# Reading a minibinder interface on a ParB/Sulfiredoxin domain protein, one mutation at a time

The surface covered here is a mixed one. Exposed aromatic and greasy side chains sit in its middle, with charged residues and open backbone around them. It belongs to a ParB/Sulfiredoxin domain-containing protein from Chloroflexota, and the binder is a 77-residue minibinder made of helices. Every structure and every binding outcome below is a computer prediction; nothing has been measured in a laboratory.

Target sequence: MKKTYIPSPEYLTSMYAKPEFKGRWVVMSKIPIDKIKVDKTLFSHQNEVNWADVKSITENFEIGAWFPIMVNPNLFLLDGQHRLAAAKKMKLKYLDVVVDNGEQPATQKDR

Starting design: MSREELERELERAVGEEVRLVAKLRGLSPEEERRHAARAELAVKDSVETIKSDEILERRVEFWREVVEVLERELRAQ

Structure prediction before any mutation:
């Protein structure tokens, strides 16, 4: 069991190819994990992950595809800190991501 | 939306995604439970780690759009 990549559920790839999803949400497959960046100001527990949750994720690795993590267009992590940690612990090389191509981050929209 | 409302909406939308996927893909009860467990882990990851309510709202918007598309596909069958 030496896998470097687990694809996301196939229906998500099909779904995001549809016109109503184009522009904002883009599924990108097989993104190198070392390209994913973490901005610690986005997370409640930026310096610590819940390792019980990470362990649970790693124990369910073989059950099926993982829901993709969410990143911005510059590959900064928006959601999925525990799944990213689990992937690193399992020595995966790649992850699928959903990119939020939203017009602006909340901080730029004066929110 | 308050943080509590965002979390409730996230859980609702993800629950609907599980139900709709189970119908569209013909999942057995066991397959549906496994899909629900993976979805629940994803929700818990979002709720427990995201500090910004704006980012959590983006996650809610994502799941709502997924539900809307799944509902449309189910009705088209």
């Amino acid at each position: 069991m030496k896998k470097t990549y687990i694809p996301s559920p196939e229906y998500l790839t099909s779904m995001y190819a549809k016109p109503e999803f184009k522009g904002r949400w883009v599924v990108m497959s097989k993104i190198p994990i070392d390209k994913i960046k973490v901005d610690k100001t986005l997370f409640s527990h930026q310096n610590e992950v819940n390792w019980a949750d990470v362990k649970s994720i790693t124990e369910n690795f073989e059950i099926g595809a993982w829901f993709p993590i969410m990143v911005n267009p510059n590959l900064f992590l928006l959601d999925g800190q525990h799944r990213l940690a689990a992937a690193k612990k399992m020595k995966l090389k790649y992850l699928d991501v959903v990119v939020d191509n939203g017009e602006q981050p909340a901080t730029q929209k004066d929110r | 939306m308050s943080r509590e409302e965002l979390e409730r909406e996230l859980e609702r939308a993800v629950g609907e995604e599980v139900r709709l996927v189970a119908k569209l893909r013909g999942l057995s009860p066991e397959e549906e439970r496994r899909h629900a467990a993976r979805a629940e882990l994803a929700v818990k990851d979002s709720v427990e780690t995201i500090k910004s309510d704006e980012i959590l709202e983006r996650r809610v918007e994502f799941w709502r759009e997924v539900v809307e598309v799944l509902e449309r596909e189910l009705r088209a069958q």

The target's Phe67, in a loop, is the greasy centre. The binder's His35, Ala39 and Ala42 on helix 2 and Trp63 on helix 3 all rest against it. Farther along helix 3, the binder's Phe62 meets the target's Tyr16, Trp25 and Val98, while Val66 and Val69 reach the target's Met15. Charge pairs frame this core: binder Lys44 with target Asp53, binder Asp45 with target Arg83, and binder Arg58 with target Asp100. Each design below changes the best design so far, and a mutation is carried forward only if the design ranks higher.

## 1. D45E

Asp45 sits on the binder's helix 2. It forms a salt bridge with the target's Arg83, hydrogen-bonds to the backbone of target residues Gln81, His82 and Arg83, and lies against Gly80 and His82. The mutation keeps the negative charge but lengthens the side chain.

This design ranks lower than the start, which remains the best design so far. Glu45 keeps the salt bridge but hydrogen-bonds only to the backbone of His82. The longer side chain probably suits this closely bonded spot less well.

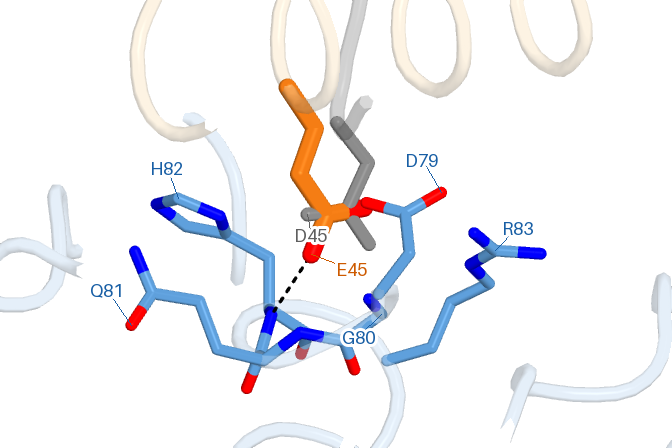
Close-up of D45E, with the old side chain in gray, the new one in orange and the target's Asp79, Gly80, Gln81, His82 and Arg83 in blue. Here and below, any dashes link polar atoms that lie close in one sampled model; the text goes by what most predictions agree on, which may be fewer bonds.

## 2. T49E

Thr49, near the end of helix 2, rests against the target's Gln81. The mutation puts a longer, negatively charged side chain there.

Predicted affinity is lower, and the mutation is dropped. Glu49 does gain hydrogen bonds to the backbone of the target's Gly80, Gln81 and His82, but the binder's Asp45 loses its own bonds to the backbone of Gln81, His82 and Arg83. Glu49 also comes close to the target's Asp79, and that pairing of like charges is a likely part of the cost.

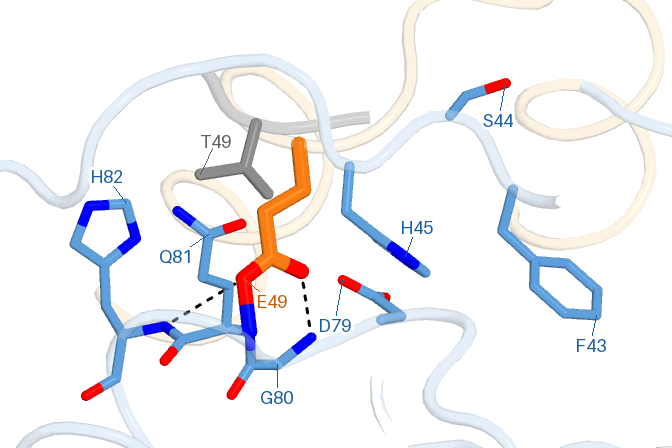
Close-up of T49E beside the target's Phe43, Ser44, His45, Asp79, Gly80, Gln81 and His82.

## 3. E73K

Glu73 lies toward the end of helix 3, where it forms a salt bridge with the target's Lys18. The mutation reverses its charge.

This design ranks higher and becomes the best design so far, so Lys73 is carried forward. The contacts do not explain why: the salt bridge is gone, and Lys73 has no lasting contact with the target. The only gain is elsewhere, where the binder's Arg38 now rests against the target's Ala65.

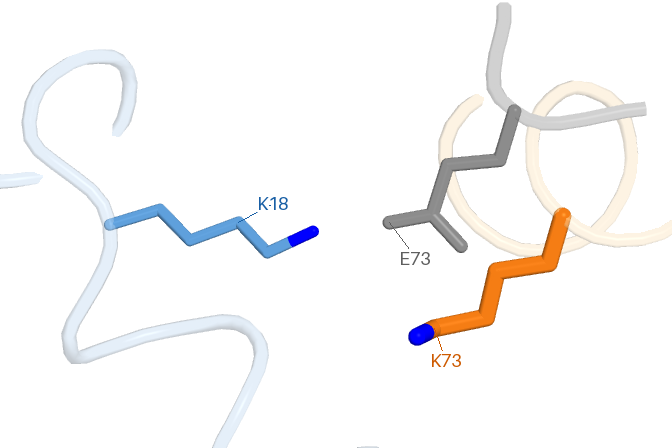
Close-up of E73K and the target's Lys18.

## 4. R38Q

Arg38, on helix 2, lies against the target's Asn60 and Ala65. Glutamine is shorter and uncharged, but still polar.

Set against the design carrying E73K, this one ranks lower, and Arg38 stays. Gln38 keeps both neighbours and adds hydrogen bonds to the backbone of the target's Ile57 and Asn60. Elsewhere, the binder's Glu61 loses its contact with the target's Trp25. With contacts both gained and lost, the cause remains unclear.

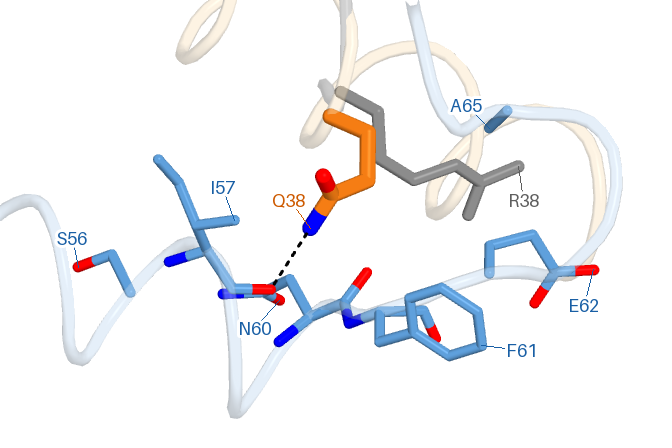
Close-up of R38Q near the target's Ser56, Ile57, Asn60, Phe61, Glu62 and Ala65.

## 5. I50T

Ile50 is in the loop between helices 2 and 3, resting against the target's Asp79. Threonine is smaller and carries a hydroxyl group.

Predicted affinity is much lower, so Ile50 is kept. Thr50 only grazes the target's His45 and Asp79 and forms no hydrogen bond with either. A likely reason is that greasy bulk is lost with no polar contact to replace it.

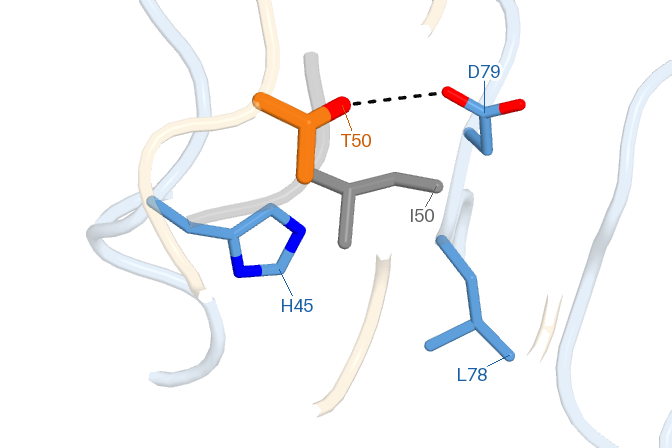
Close-up of I50T near the target's His45, Leu78 and Asp79.

## 6. L56F

Leu56, on helix 3, has no lasting contact with the target. The mutation exchanges one greasy side chain for a larger, aromatic one.

The result is a lower rank, and the best design so far is unchanged. Phe56 does not reach the target either. The binder's Lys51 gains a hydrogen bond to the backbone of the target's Ser44, which would not be expected to hurt, so the contacts leave this result unexplained.

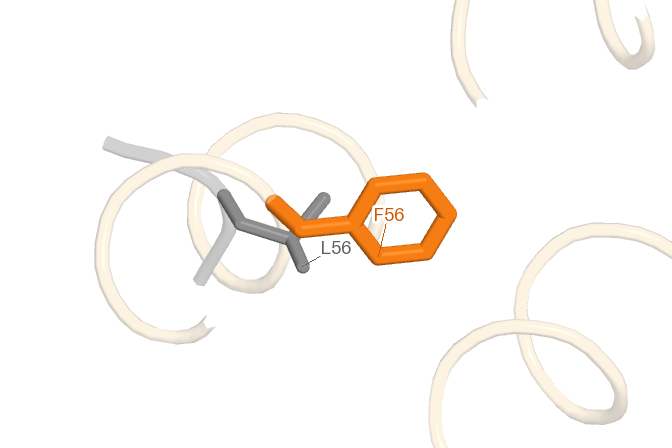
Close-up of L56F, with no target residue near enough to be drawn.

## 7. A39F

Ala39, on helix 2, rests against the target's Phe67 in the greasy centre. Phenylalanine offers another aromatic ring, but is far bulkier.

This design ranks much lower, and Ala39 stays. Phe39 still touches Phe67, so the contact itself is not lost. The likeliest problem is size: there may be little room for a large ring where the helix runs close to the target.

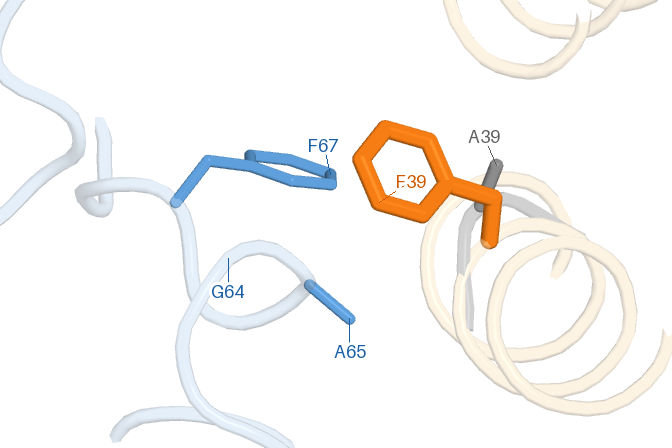
Close-up of A39F near the target's Gly64, Ala65 and Phe67.

## 8. R58L

Arg58, on helix 3, forms a salt bridge with the target's Asp100. Leucine removes the charge and leaves a greasy side chain.

Predicted affinity is lower, and Arg58 is retained. Leu58 merely brushes the target's Arg24. Small contacts appear elsewhere, including the binder's His35 against the target's Tyr11, but they do not make up the difference. The lost charge pair is the probable cause.

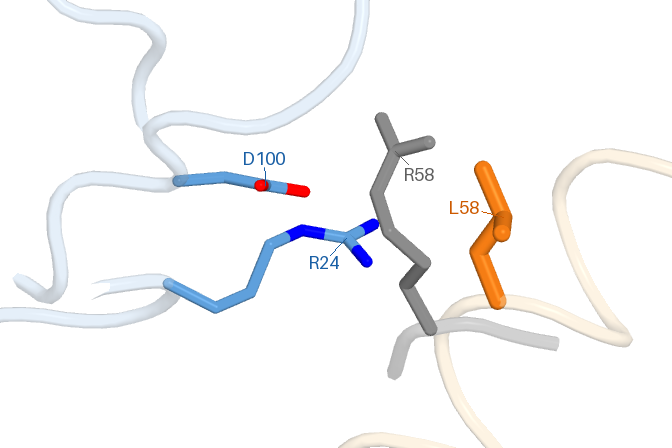
Close-up of R58L near the target's Arg24 and Asp100.

## 9. R58H

The same Arg58, with its salt bridge to the target's Asp100, is now exchanged for histidine, which is polar but usually only weakly charged.

Again the design ranks lower than the best so far, and arginine stays. His58 does hydrogen-bond to Asp100. That seems not to replace a full positive charge facing a negative one.

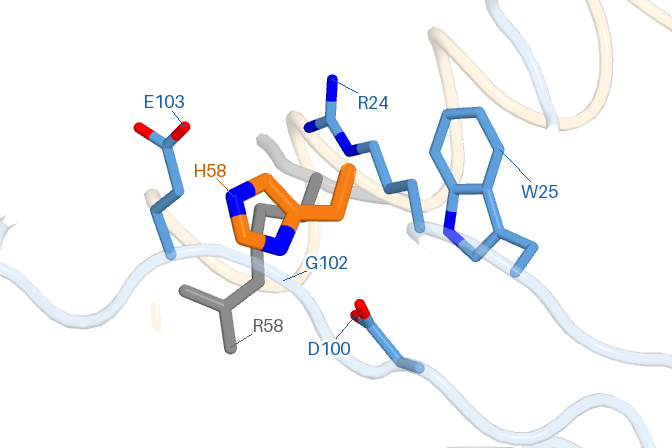
Close-up of R58H near the target's Arg24, Trp25, Asp100, Gly102 and Glu103.

## 10. R38Q, K51R and R59V

Three mutations come together. Arg38 touches the target's Asn60 and Ala65. Lys51, in the loop, lies against the target's Ser44 and Gln46. Arg59, on helix 3, forms a salt bridge with the target's Asp79 and hydrogen-bonds to the backbone of Pro68, but also sits near the like-charged Arg83.

The trio ranks higher, becoming the best design so far, and all three mutations are carried forward. Gln38 hydrogen-bonds to the backbone of the target's Asn60 and touches Phe67. Arg51 hydrogen-bonds to the backbone of Thr41, pairs backbone to backbone with Leu42, and lies against Leu42, Phe43 and Ser44. Val59 keeps only a contact with Asp79. Since R38Q ranked lower alone, the gain probably depends on the other two mutations or on the combination.

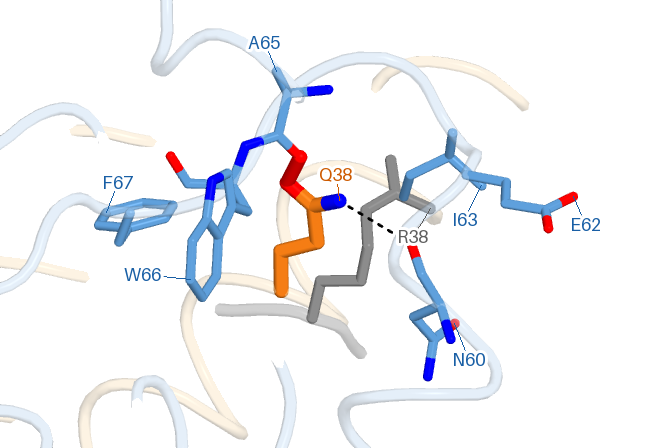
Close-up of R38Q near the target's Asn60, Glu62, Ile63, Ala65, Trp66 and Phe67.

## 11. E48Q

Glu48, on helix 2, sits uncomfortably near the target's Asp53, as both are negative. Glutamine is similar in size but has no charge.

The design ranks about level with the best so far, and the mutation is not carried forward. Gln48 loses the repulsion but only skims the target's Ser44 and His82. Relief on one side with no firm contact on the other would fit so flat a result.

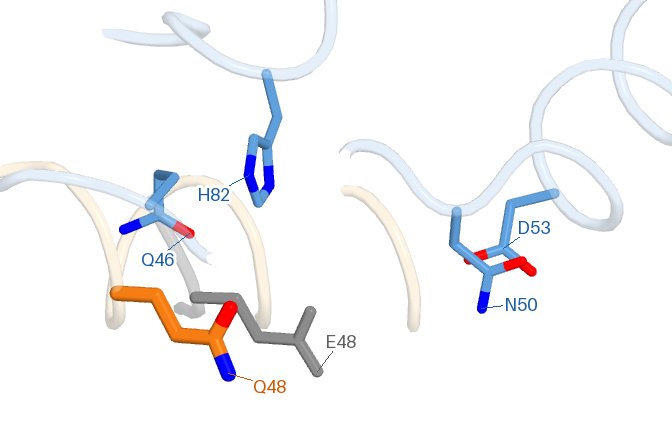
Close-up of E48Q near the target's Gln46, Asn50, Asp53 and His82.

## 12. S46R, I50N and W63M

Ser46, on helix 2, hydrogen-bonds to the target's Asp79 and Arg83. Ile50 rests against Asp79, and Trp63, on helix 3, lies against Phe67. All three change at once.

Predicted affinity falls a long way, and none is kept. Arg46 forms a salt bridge with Asp79 but crowds the like-charged Arg83. Asn50 hydrogen-bonds to Asp79, and Met63 still touches Phe67, although the binder's Val14, His35 and Gln38 all lose contact with that ring. Weaker packing around Phe67 is a plausible reason, but the three effects cannot be separated.

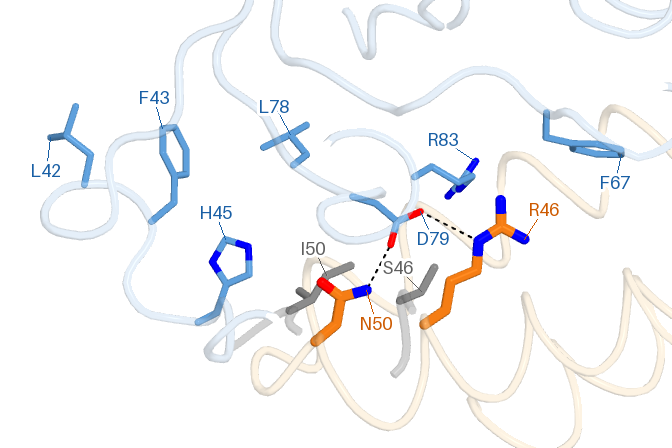
Close-up of I50N and S46R near the target's Leu42, Phe43, His45, Phe67, Leu78, Asp79 and Arg83.

## 13. D45E, S46A and R58E

Here Asp45, with its salt bridge to the target's Arg83 and its backbone hydrogen bonds, becomes glutamate. Ser46, bonded to Asp79 and Arg83, becomes alanine. Arg58, paired with Asp100, has its charge reversed.

This design ranks lower, and all three mutations are dropped. Glu45 keeps its salt bridge and backbone bonds this time, though it nears the target's Asp79. Ala46 just grazes Asp79, and Glu58 now faces the negative Asp100 and Glu103. That repulsion is a likely contributor, though the design does not isolate it.

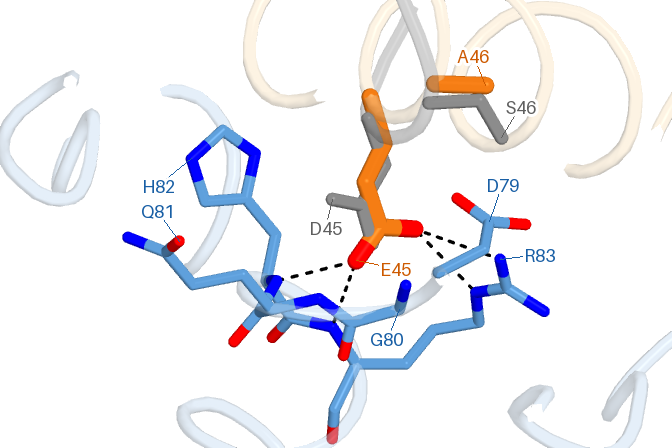
Close-up of D45E and S46A near the target's Asp79, Gly80, Gln81, His82 and Arg83.

## 14. I50T

Ile50 still rests against the target's Asp79, but its surroundings now include Gln38, Arg51 and Val59. The mutation to threonine is made again, in this new setting.

This time the design ranks higher, and Thr50 joins the best design so far. It hydrogen-bonds to the backbone of the target's His45, a bond absent when the same mutation was made earlier. Gln38 moves onto the target's Phe61 and Glu62, while Val14 and His35 lose contact with Phe67. The new hydrogen bond may be what pays for the lost greasy bulk.

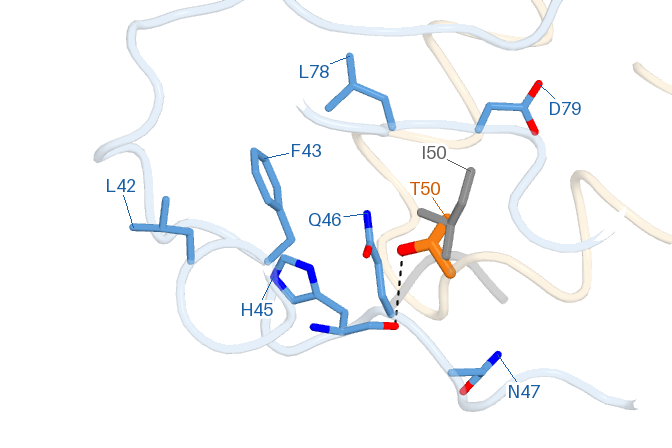
Close-up of I50T near the target's Leu42, Phe43, His45, Gln46, Asn47, Leu78 and Asp79.

## 15. L41D, K44M and T49I

All three residues are on helix 2. Leu41 lies against the target's Ser56, Ile57 and Asn60. Lys44 forms a salt bridge with Asp53. Thr49 hydrogen-bonds to the backbone of Gly80 and Gln81, and pairs backbone to backbone with Asn47.

The design ranks far lower, and the mutations go no further. Asp41 hydrogen-bonds to Ser56 and Asn60, but Met44 has no lasting contact, and Ile49 keeps only greasy contact with Gln81 and His82. Lost polar and charged partners probably account for much of the drop, in shares that cannot be assigned.

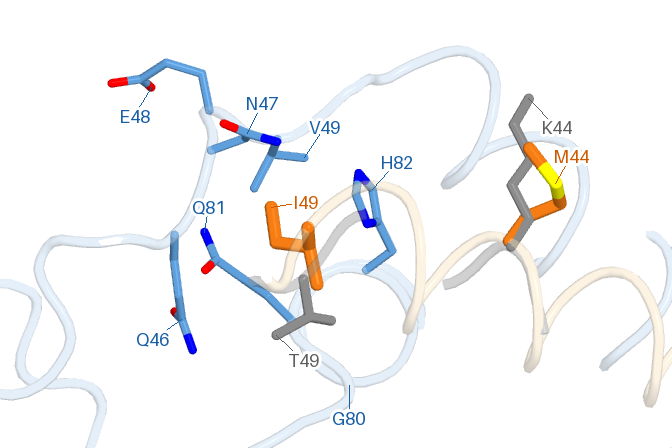
Close-up of T49I and K44M near the target's Gln46, Asn47, Glu48, Val49, Gly80, Gln81 and His82.

## 16. R58L, W63H and V66F

On helix 3, Arg58 pairs with the target's Asp100, Trp63 lies against Phe67, and Val66 touches Tyr11 and Leu12. They become leucine, histidine and phenylalanine.

Predicted affinity is lower, and the best design so far stands. Leu58 now rests against the target's Trp25, Met70 and Asp100, His63 still meets Phe67, and Phe66 adds Met15. Meanwhile, the binder's Glu17 loses its hydrogen bond to Tyr11. The missing charge opposite Asp100 is a likely part of the cost, though three changes are mixed here.

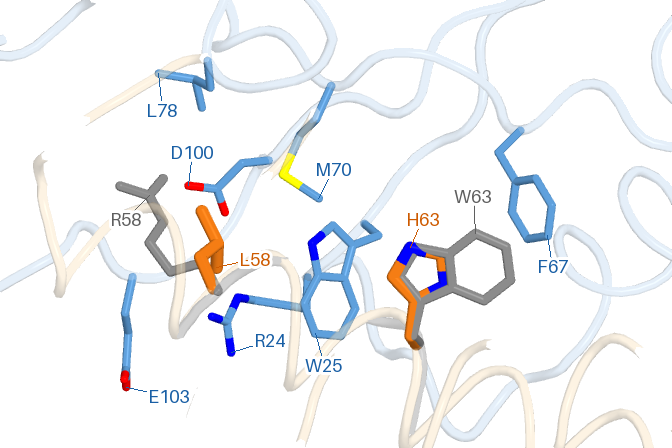
Close-up of R58L and W63H near the target's Arg24, Trp25, Phe67, Met70, Leu78, Asp100 and Glu103.

## The best design overall

The best design is the one from step 14, carrying E73K, R38Q, K51R, R59V and I50T. It ranks far higher than the start, and its interface is predicted with confidence.

Final design: MSREELERELERAVGEEVRLVAKLRGLSPEEERRHAAQAELAVKDSVETTRSDEILERVVEFWREVVEVLERKLRAQ

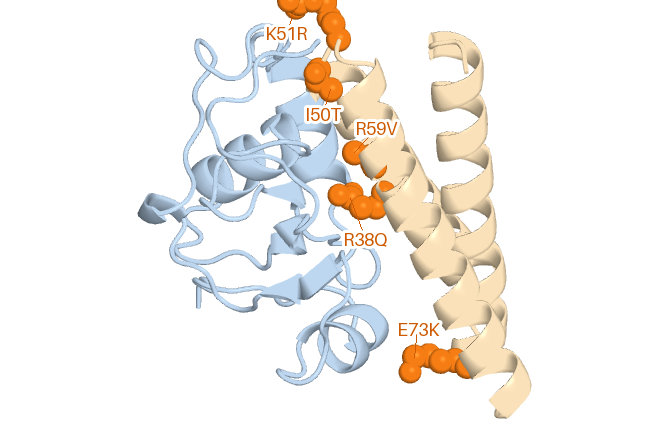
The whole final complex, with the target in pale blue, the binder in pale orange and the side chains that differ from the start as orange spheres.

## What this target wants from a binder

The predictions favor a greasy centre held in place by well-matched polar contacts. Around the target's Phe67, position 39 should stay small, since a phenylalanine there ranks much lower. Tryptophan at position 63 looks worth keeping, but its replacements were only tried alongside other mutations.

The clearest charge lesson is at position 58, where the target's Asp100 favors arginine: leucine and histidine each rank lower alone, and glutamate and leucine do so within groups. Position 45 favors aspartate, whose short, negative side chain serves both Arg83 and the nearby backbone. Position 49 favors threonine over glutamate, which sits too near Asp79; isoleucine also fared badly, but only in a group. Leu41 and Lys44 are probably worth keeping for the same reason, with the same doubt. Position 48 tolerates either glutamate or glutamine.

Other lessons depend on the setting. Threonine at position 50 ranks much lower in one background and higher in another, where it finds a hydrogen bond to the backbone of His45. Glutamine at 38 ranks lower alone, yet belongs to a favorable trio with arginine at 51 and valine at 59. Lysine at 73 is favored for reasons the contacts do not show. What to avoid, then, is negative charge near Asp79 or Asp100, bulk at position 39, and the assumption that a mutation rejected once will fail in every background.